Student: The target is a guanosine-3',5'-bis(diphosphate) 3'-pyrophosphohydrolase from Caudoviricetes, and the site is a mostly helical surface.

Its sequence is: MLTLAQRAKAFAIEAHKDQKYGEYDYSFHLEGVVLNIVERNRDNPMLQTLCAIGWLHDVVEDTDVTVQQLEREFGLCIALAVRDLSKTKDQDYKEYMLQCCKGALAREVKICDTMFNLQQSFLNNREKGMKKYPEQLAILVAGHWDNELLFYKEEECQA

The 64-residue minibinder starts as: SKVEETLDELLSVIQRKPPNEYDFLKRIVFDVAKFIIKNKPSKEIADNAIMKFVELAIEIFEAL

Co-folded model of the target and the binder:
Amino acid sequence: MLTLAQRAKAFAIEAHKDQKYGEYDYSFHLEGVVLNIVERNRDNPMLQTLCAIGWLHDVVEDTDVTVQQLEREFGLCIALAVRDLSKTKDQDYKEYMLQCCKGALAREVKICDTMFNLQQSFLNNREKGMKKYPEQLAILVAGHWDNELLFYKEEECQA
Amino acid sequence: SKVEETLDELLSVIQRKPPNEYDFLKRIVFDVAKFIIKNKPSKEIADNAIMKFVELAIEIFEAL
Repeated sequence: MLTLAQRAKAFAIEAHKDQKYGEYDYSFHLEGVVLNIVERNRDNPMLQTLCAIGWLHDVVEDTDVTVQQLEREFGLCIALAVRDLSKTKDQDYKEYMLQCCKGALAREVKICDTMFNLQQSFLNNREKGMKKYPEQLAILVAGHWDNELLFYKEEECQA
Repeated sequence: SKVEETLDELLSVIQRKPPNEYDFLKRIVFDVAKFIIKNKPSKEIADNAIMKFVELAIEIFEAL
């Protein structure tokens, strides 16, 4: 019998089967995110659900998988969390970050995803990521922001 | 150190939250800091990353 997280893993690996993360299969990224979820949430009764969302978090953004398909396969809670983690084309970065903060499960998964990307930025000496991901963690941890008290410089907002 | 002083400032800002939110926020702040330290290529890079995290978190919390 597969656990919820194991079913989500199998689903995500199939959905991402032709996708790469650098030199690795995309499952490398997904597994890294899930390991961060496990480390932070060992005693959380929602651990299985969090891990399932971690495996699935990019399937809507990167593949033909729909929120409706996820609802049928995994239930509404997981489907809505993955929806909130899915950036739409040309979506404003601040708007996307606020979307990720709408629910506790999506927020936790996004924190763990951001931690993985920071780890990879350190390992690969990616200066953009070493700047971006600590700031992204602050946004996710604080959960809200106010445009009048900008946490990014005005020049970053102009085209 | 500057990092420790700024982290203490963030914790004082978080302390204004209701007690159940405070414990959650304090835990996650320390988990982030520990994660950065664990995965750092150098102390300088880790300190810079922690400062970026802490300074922006303070700005956001104070905006609320």

How do they meet?

Tutor: Mainly through the binder's second and third helices, which cover target residues including M115, L118, F122 and the stretch from P134 to A142. All structures and outcomes here are computed predictions, with no experimental measurement behind them.

Student: What happens with F35L, I45V and A63V together?

Tutor: Binder F35, in helix 2, rests on target M115 and Q119. In helix 3, I45 meets target F122, while A63 has no steady partner. The design ranks far lower, and no reliable binding arrangement emerges. Shrinking two contacting side chains may be responsible, but the substitutions cannot be judged separately.

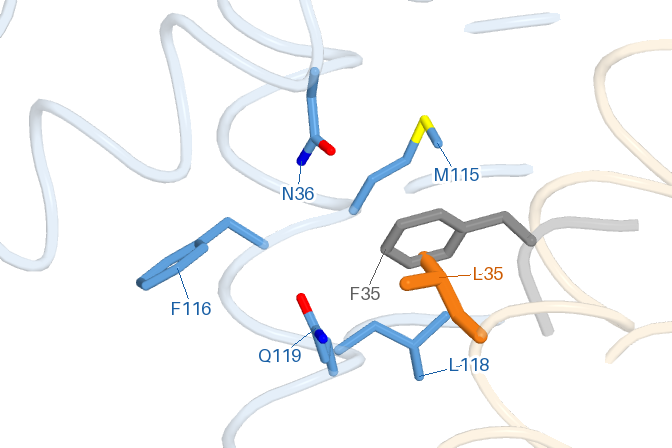
F35L near target M115, L118 and Q119, with the old side chain gray, the new one orange and target residues blue. Only one of the repeated predictions is pictured each time, with dashes for its possible hydrogen bonds; the text follows the consensus of the predictions, so the two can differ.

Student: And V29W?

Tutor: V29, in helix 2, only grazes target V141. The modelled interface deteriorates sharply, leaving the binder's placement uncertain. Tryptophan probably needs more room than this position offers.

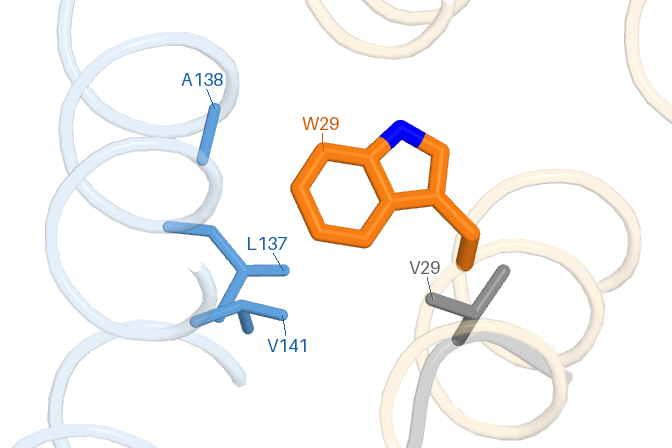
V29W beside target L137, A138 and V141.

Student: What about L25V, I28L and F53N?

Tutor: In helix 2, L25 brushes target R107 and V141, and I28 leans on V141. F53, in helix 3, sits among target P134, L137, A138 and V141. This step is predicted to diminish binding greatly, and yields no dependable complex. Putting a small polar asparagine in that hydrophobic patch is the likeliest cause, though it is not tested alone.

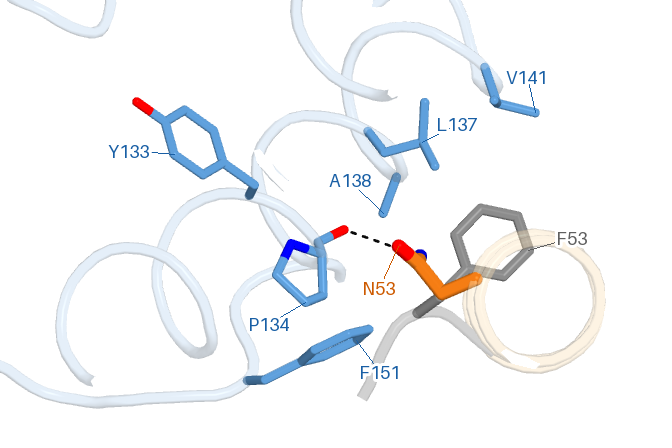
F53N among target P134, L137, A138 and V141.

Student: How does F35Y fare by itself?

Tutor: It adds a hydroxyl to the ring lying against target M115 and Q119. The variant ranks far lower, so the starting design remains the baseline. With no trustworthy placement, the reason is a guess: the hydroxyl may be crowded, or buried without a hydrogen-bond partner.

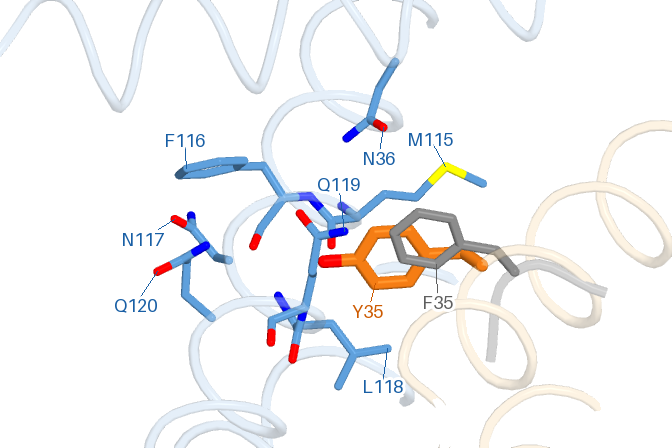
F35Y laid onto the earlier design's pose, near target M115, L118 and Q119.

Student: What does I28E do?

Tutor: It replaces the helix 2 isoleucine touching target V141. The modelled interface improves greatly, and this becomes the baseline. E28 forms salt bridges with target R40 and R107, although the like-charged E108 is close and binder R27 loses its hydrogen bond to the R40 backbone. A longer side chain with a polar end seems to suit these arginines better than isoleucine does.

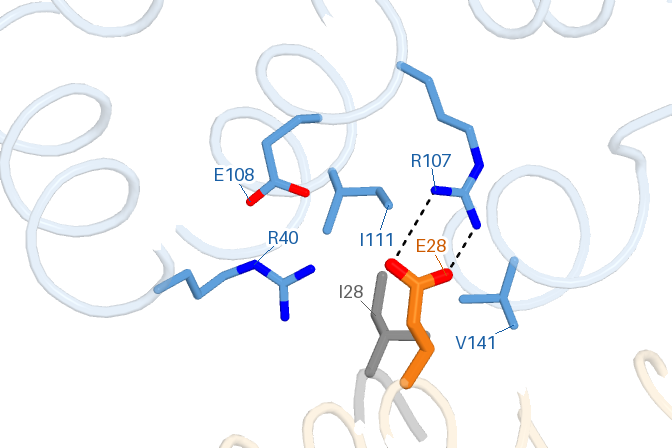
I28E with target R40, R107, E108 and V141.

Student: And K40A?

Tutor: Binder K40, in the loop between helices 2 and 3, scarcely reaches target F122. The substitution is predicted to boost binding and is kept. A40 settles against F122, while binder I36 loses that contact. A methyl group plausibly fits beside the aromatic ring more easily than a long, charged chain.

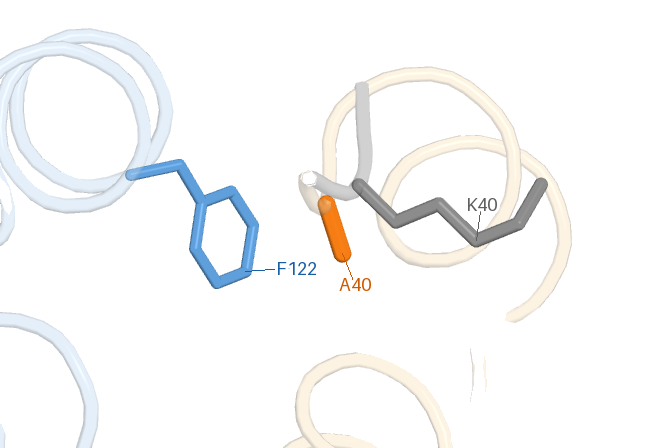
K40A next to target F122.

Student: What comes of P18L, K52A and L56K?

Tutor: Loop residue P18 has no consistent target contact. In helix 3, K52 lies against target K131, and L56 against E135, A138 and I139. The combination ranks higher, and all three carry forward. L18 reaches target W145, A52 only skims the surface, and K56 retains E135 and A138. Binder F24 gains target R107, while V32 and A49 lose target L137 and P134, respectively. Covering the tryptophan could help, as could moving a positive charge from beside K131 toward E135, but no substitution can take sole credit.

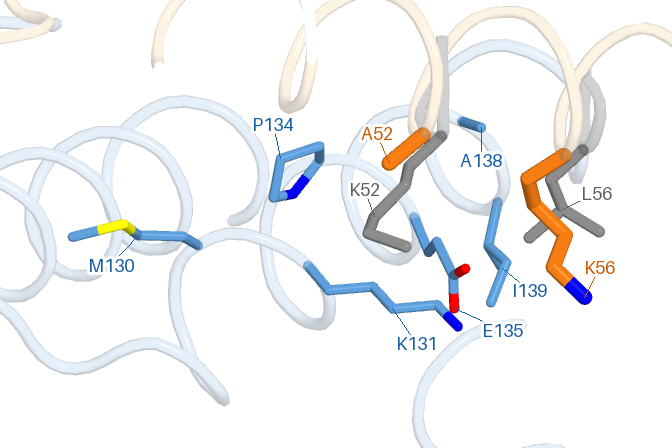
L56K and K52A facing target K131, P134, E135 and A138.

Student: What about K56R?

Tutor: K56 lies along target E135 and A138. The ranking is about the same, so lysine stays. Arginine touches the same pair, presumably because it too is long and positively charged.

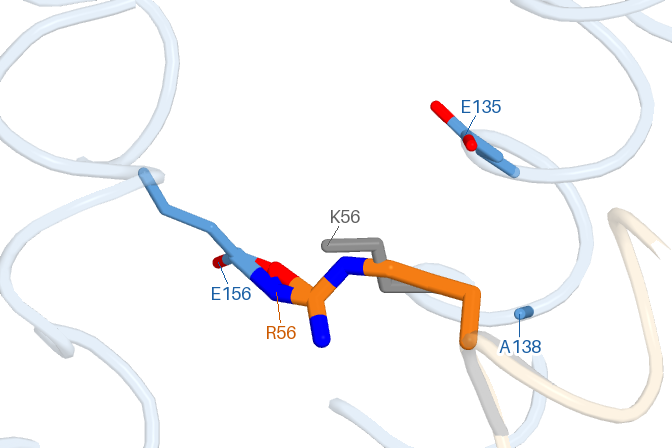
K56R near target E135 and A138.

Student: And E28Y?

Tutor: E28 holds the salt bridges to target R40 and R107. The variant ranks level with the baseline, which keeps glutamate. Y28 lies against target R107, I111 and V141, and among other shifts, binder D31 bridges to R40. Added packing may offset the lost charge pairs. Both glutamate and tyrosine reach R107, which may matter more than carrying a charge.

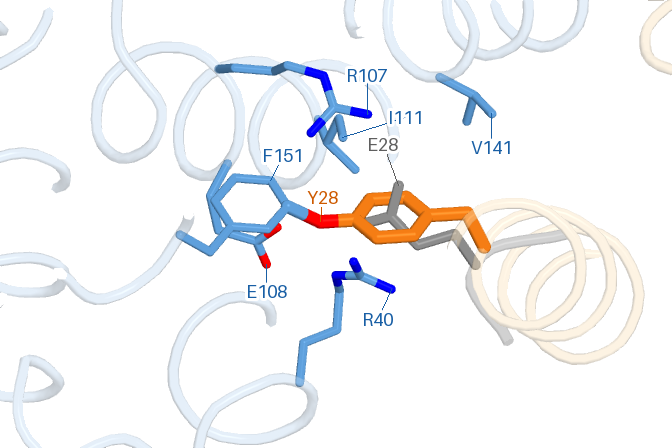
E28Y with target R40, R107, I111 and V141.

Student: How does L64K compare?

Tutor: L64, at the binder's C-terminus, touches target W145 and D146. Predicted binding hardly moves, and leucine is retained. K64 instead contacts target A142 and hydrogen-bonds to its backbone, apparently an even trade.

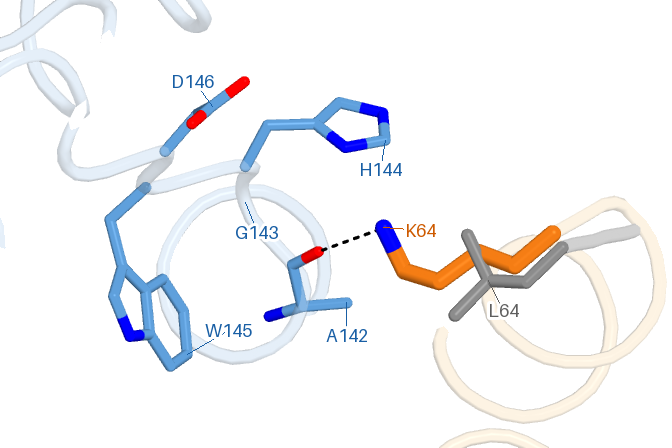
L64K beside target A142, W145 and D146.

Student: What happens with I60V?

Tutor: I60, in helix 3, covers target I139 and A142. The modelled interface holds steady, and the baseline stands. The shorter valine keeps only A142, while target V141 passes from binder F53 to F61. The I139 contact looks dispensable here.

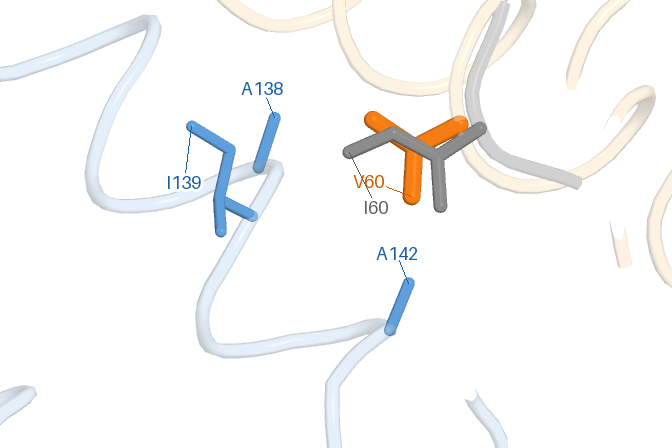
I60V facing target A138, I139 and A142.

Student: And A33T, A52L and V54A together?

Tutor: A33 in helix 2 and V54 in helix 3 have no regular target partners, and A52 lightly touches target K131, P134 and E135. This step is roughly a tie and is not adopted. L52 rests on K131 and E135. Elsewhere, gains such as binder D31's salt bridge to target R40 may cancel losses such as binder I36's contact with target L118.

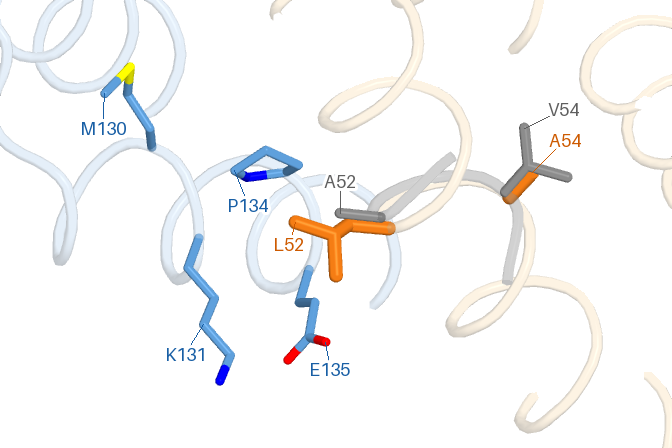
A52L and V54A, with target K131, P134 and E135.

Student: What does P41Y do?

Tutor: P41 sits in the loop after helix 2, against target F122. The ranking barely changes, so proline remains. Tyrosine keeps that contact and adds a hydrogen bond to target N125. Such a bond may yield little if it merely replaces bonds to water.

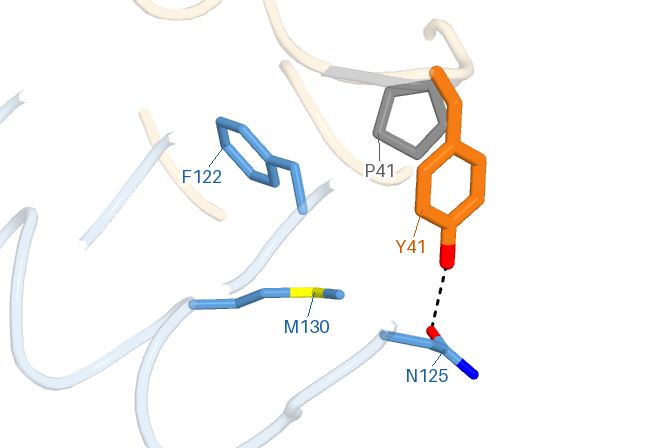
P41Y near target F122, N125 and M130.

Student: How about F24S?

Tutor: F24, in helix 2, lies against target R107 and W145. Predicted binding is essentially unchanged, and the baseline keeps phenylalanine. Serine makes no lasting contact, and binder E28 loses its bridge to target R40 but also escapes the nearby E108. Those effects may balance, and the ring appears unnecessary.

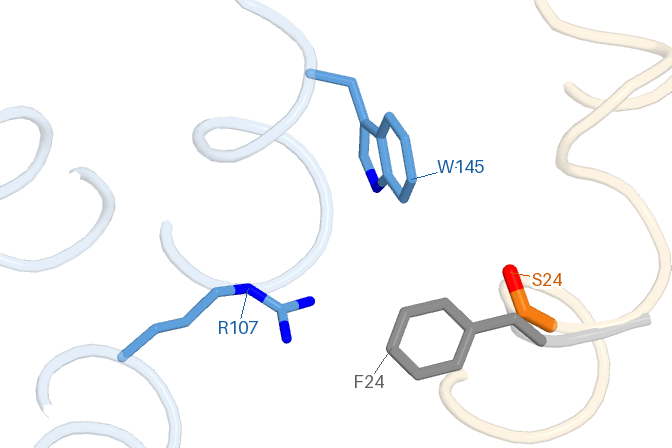
F24S beside target R107 and W145.

Student: And K56Y?

Tutor: This replaces the lysine on target E135 and A138 with an aromatic residue. The design ranks about equally and is set aside. Y56 keeps both contacts and adds target I139, while binder I60 gains A138. A positive charge does not seem to be required here.

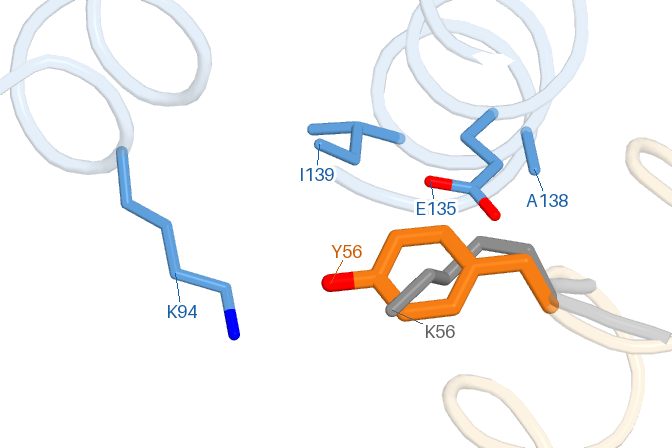
K56Y with target E135, A138 and I139.

Student: What about K56H?

Tutor: The starting point is again lysine against target E135 and A138. The modelled interface neither improves nor deteriorates appreciably, so K56 stays. Histidine touches the same residues as tyrosine, suggesting that varied side chains can lie along this surface.

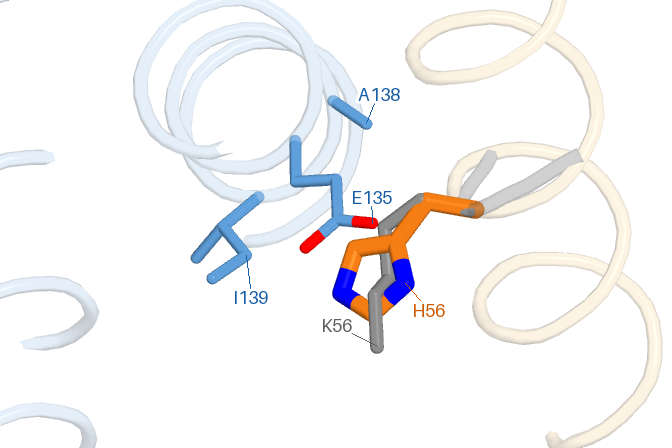
K56H with target E135, A138 and I139.

Student: Where does that leave the design?

Tutor: The best overall is the baseline carrying P18L, I28E, K40A, K52A and L56K. It ranks far higher than the start, and its interface is predicted with confidence.

Its sequence is: SKVEETLDELLSVIQRKLPNEYDFLKREVFDVAKFIIKNAPSKEIADNAIMAFVEKAIEIFEAL

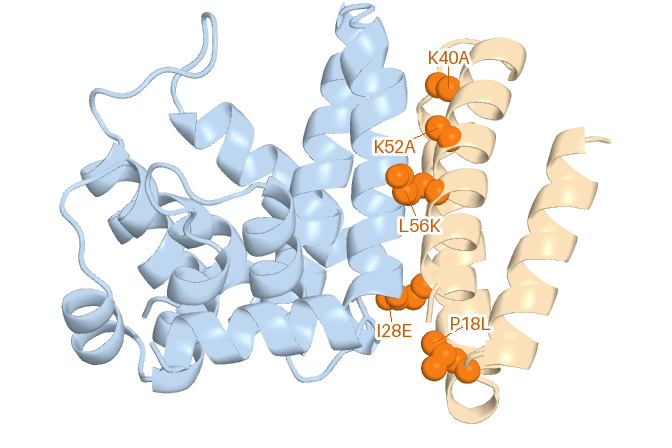
The whole final complex, with the target pale blue, the binder pale orange and side chains that differ from the start as orange spheres.

Student: What does this target want from a binder?

Tutor: The predictions favor a hydrophobic center, with binder F35 on target M115, L118 and Q119, and binder F53 on target P134, L137, A138 and V141. Binder position 28 does best with a side chain that reaches target R107, either glutamate through charge pairing or tyrosine through packing. Around target F122, alanine is preferred to lysine at binder position 40, alongside N39, P41, I45 and A49.

Binder L18 on target W145, A52 and K56 are favored as a group. Position 56 accepts lysine, arginine, tyrosine or histidine, and positions 24, 41, 60 and 64 each tolerate the alternative tried, so an extra contact there need not raise the ranking.

The predictions argue against tryptophan at binder position 29 and tyrosine at 35. They also disfavor the combinations that shrink F35 and I45 or make F53 polar, so keeping both phenylalanines is the cautious choice.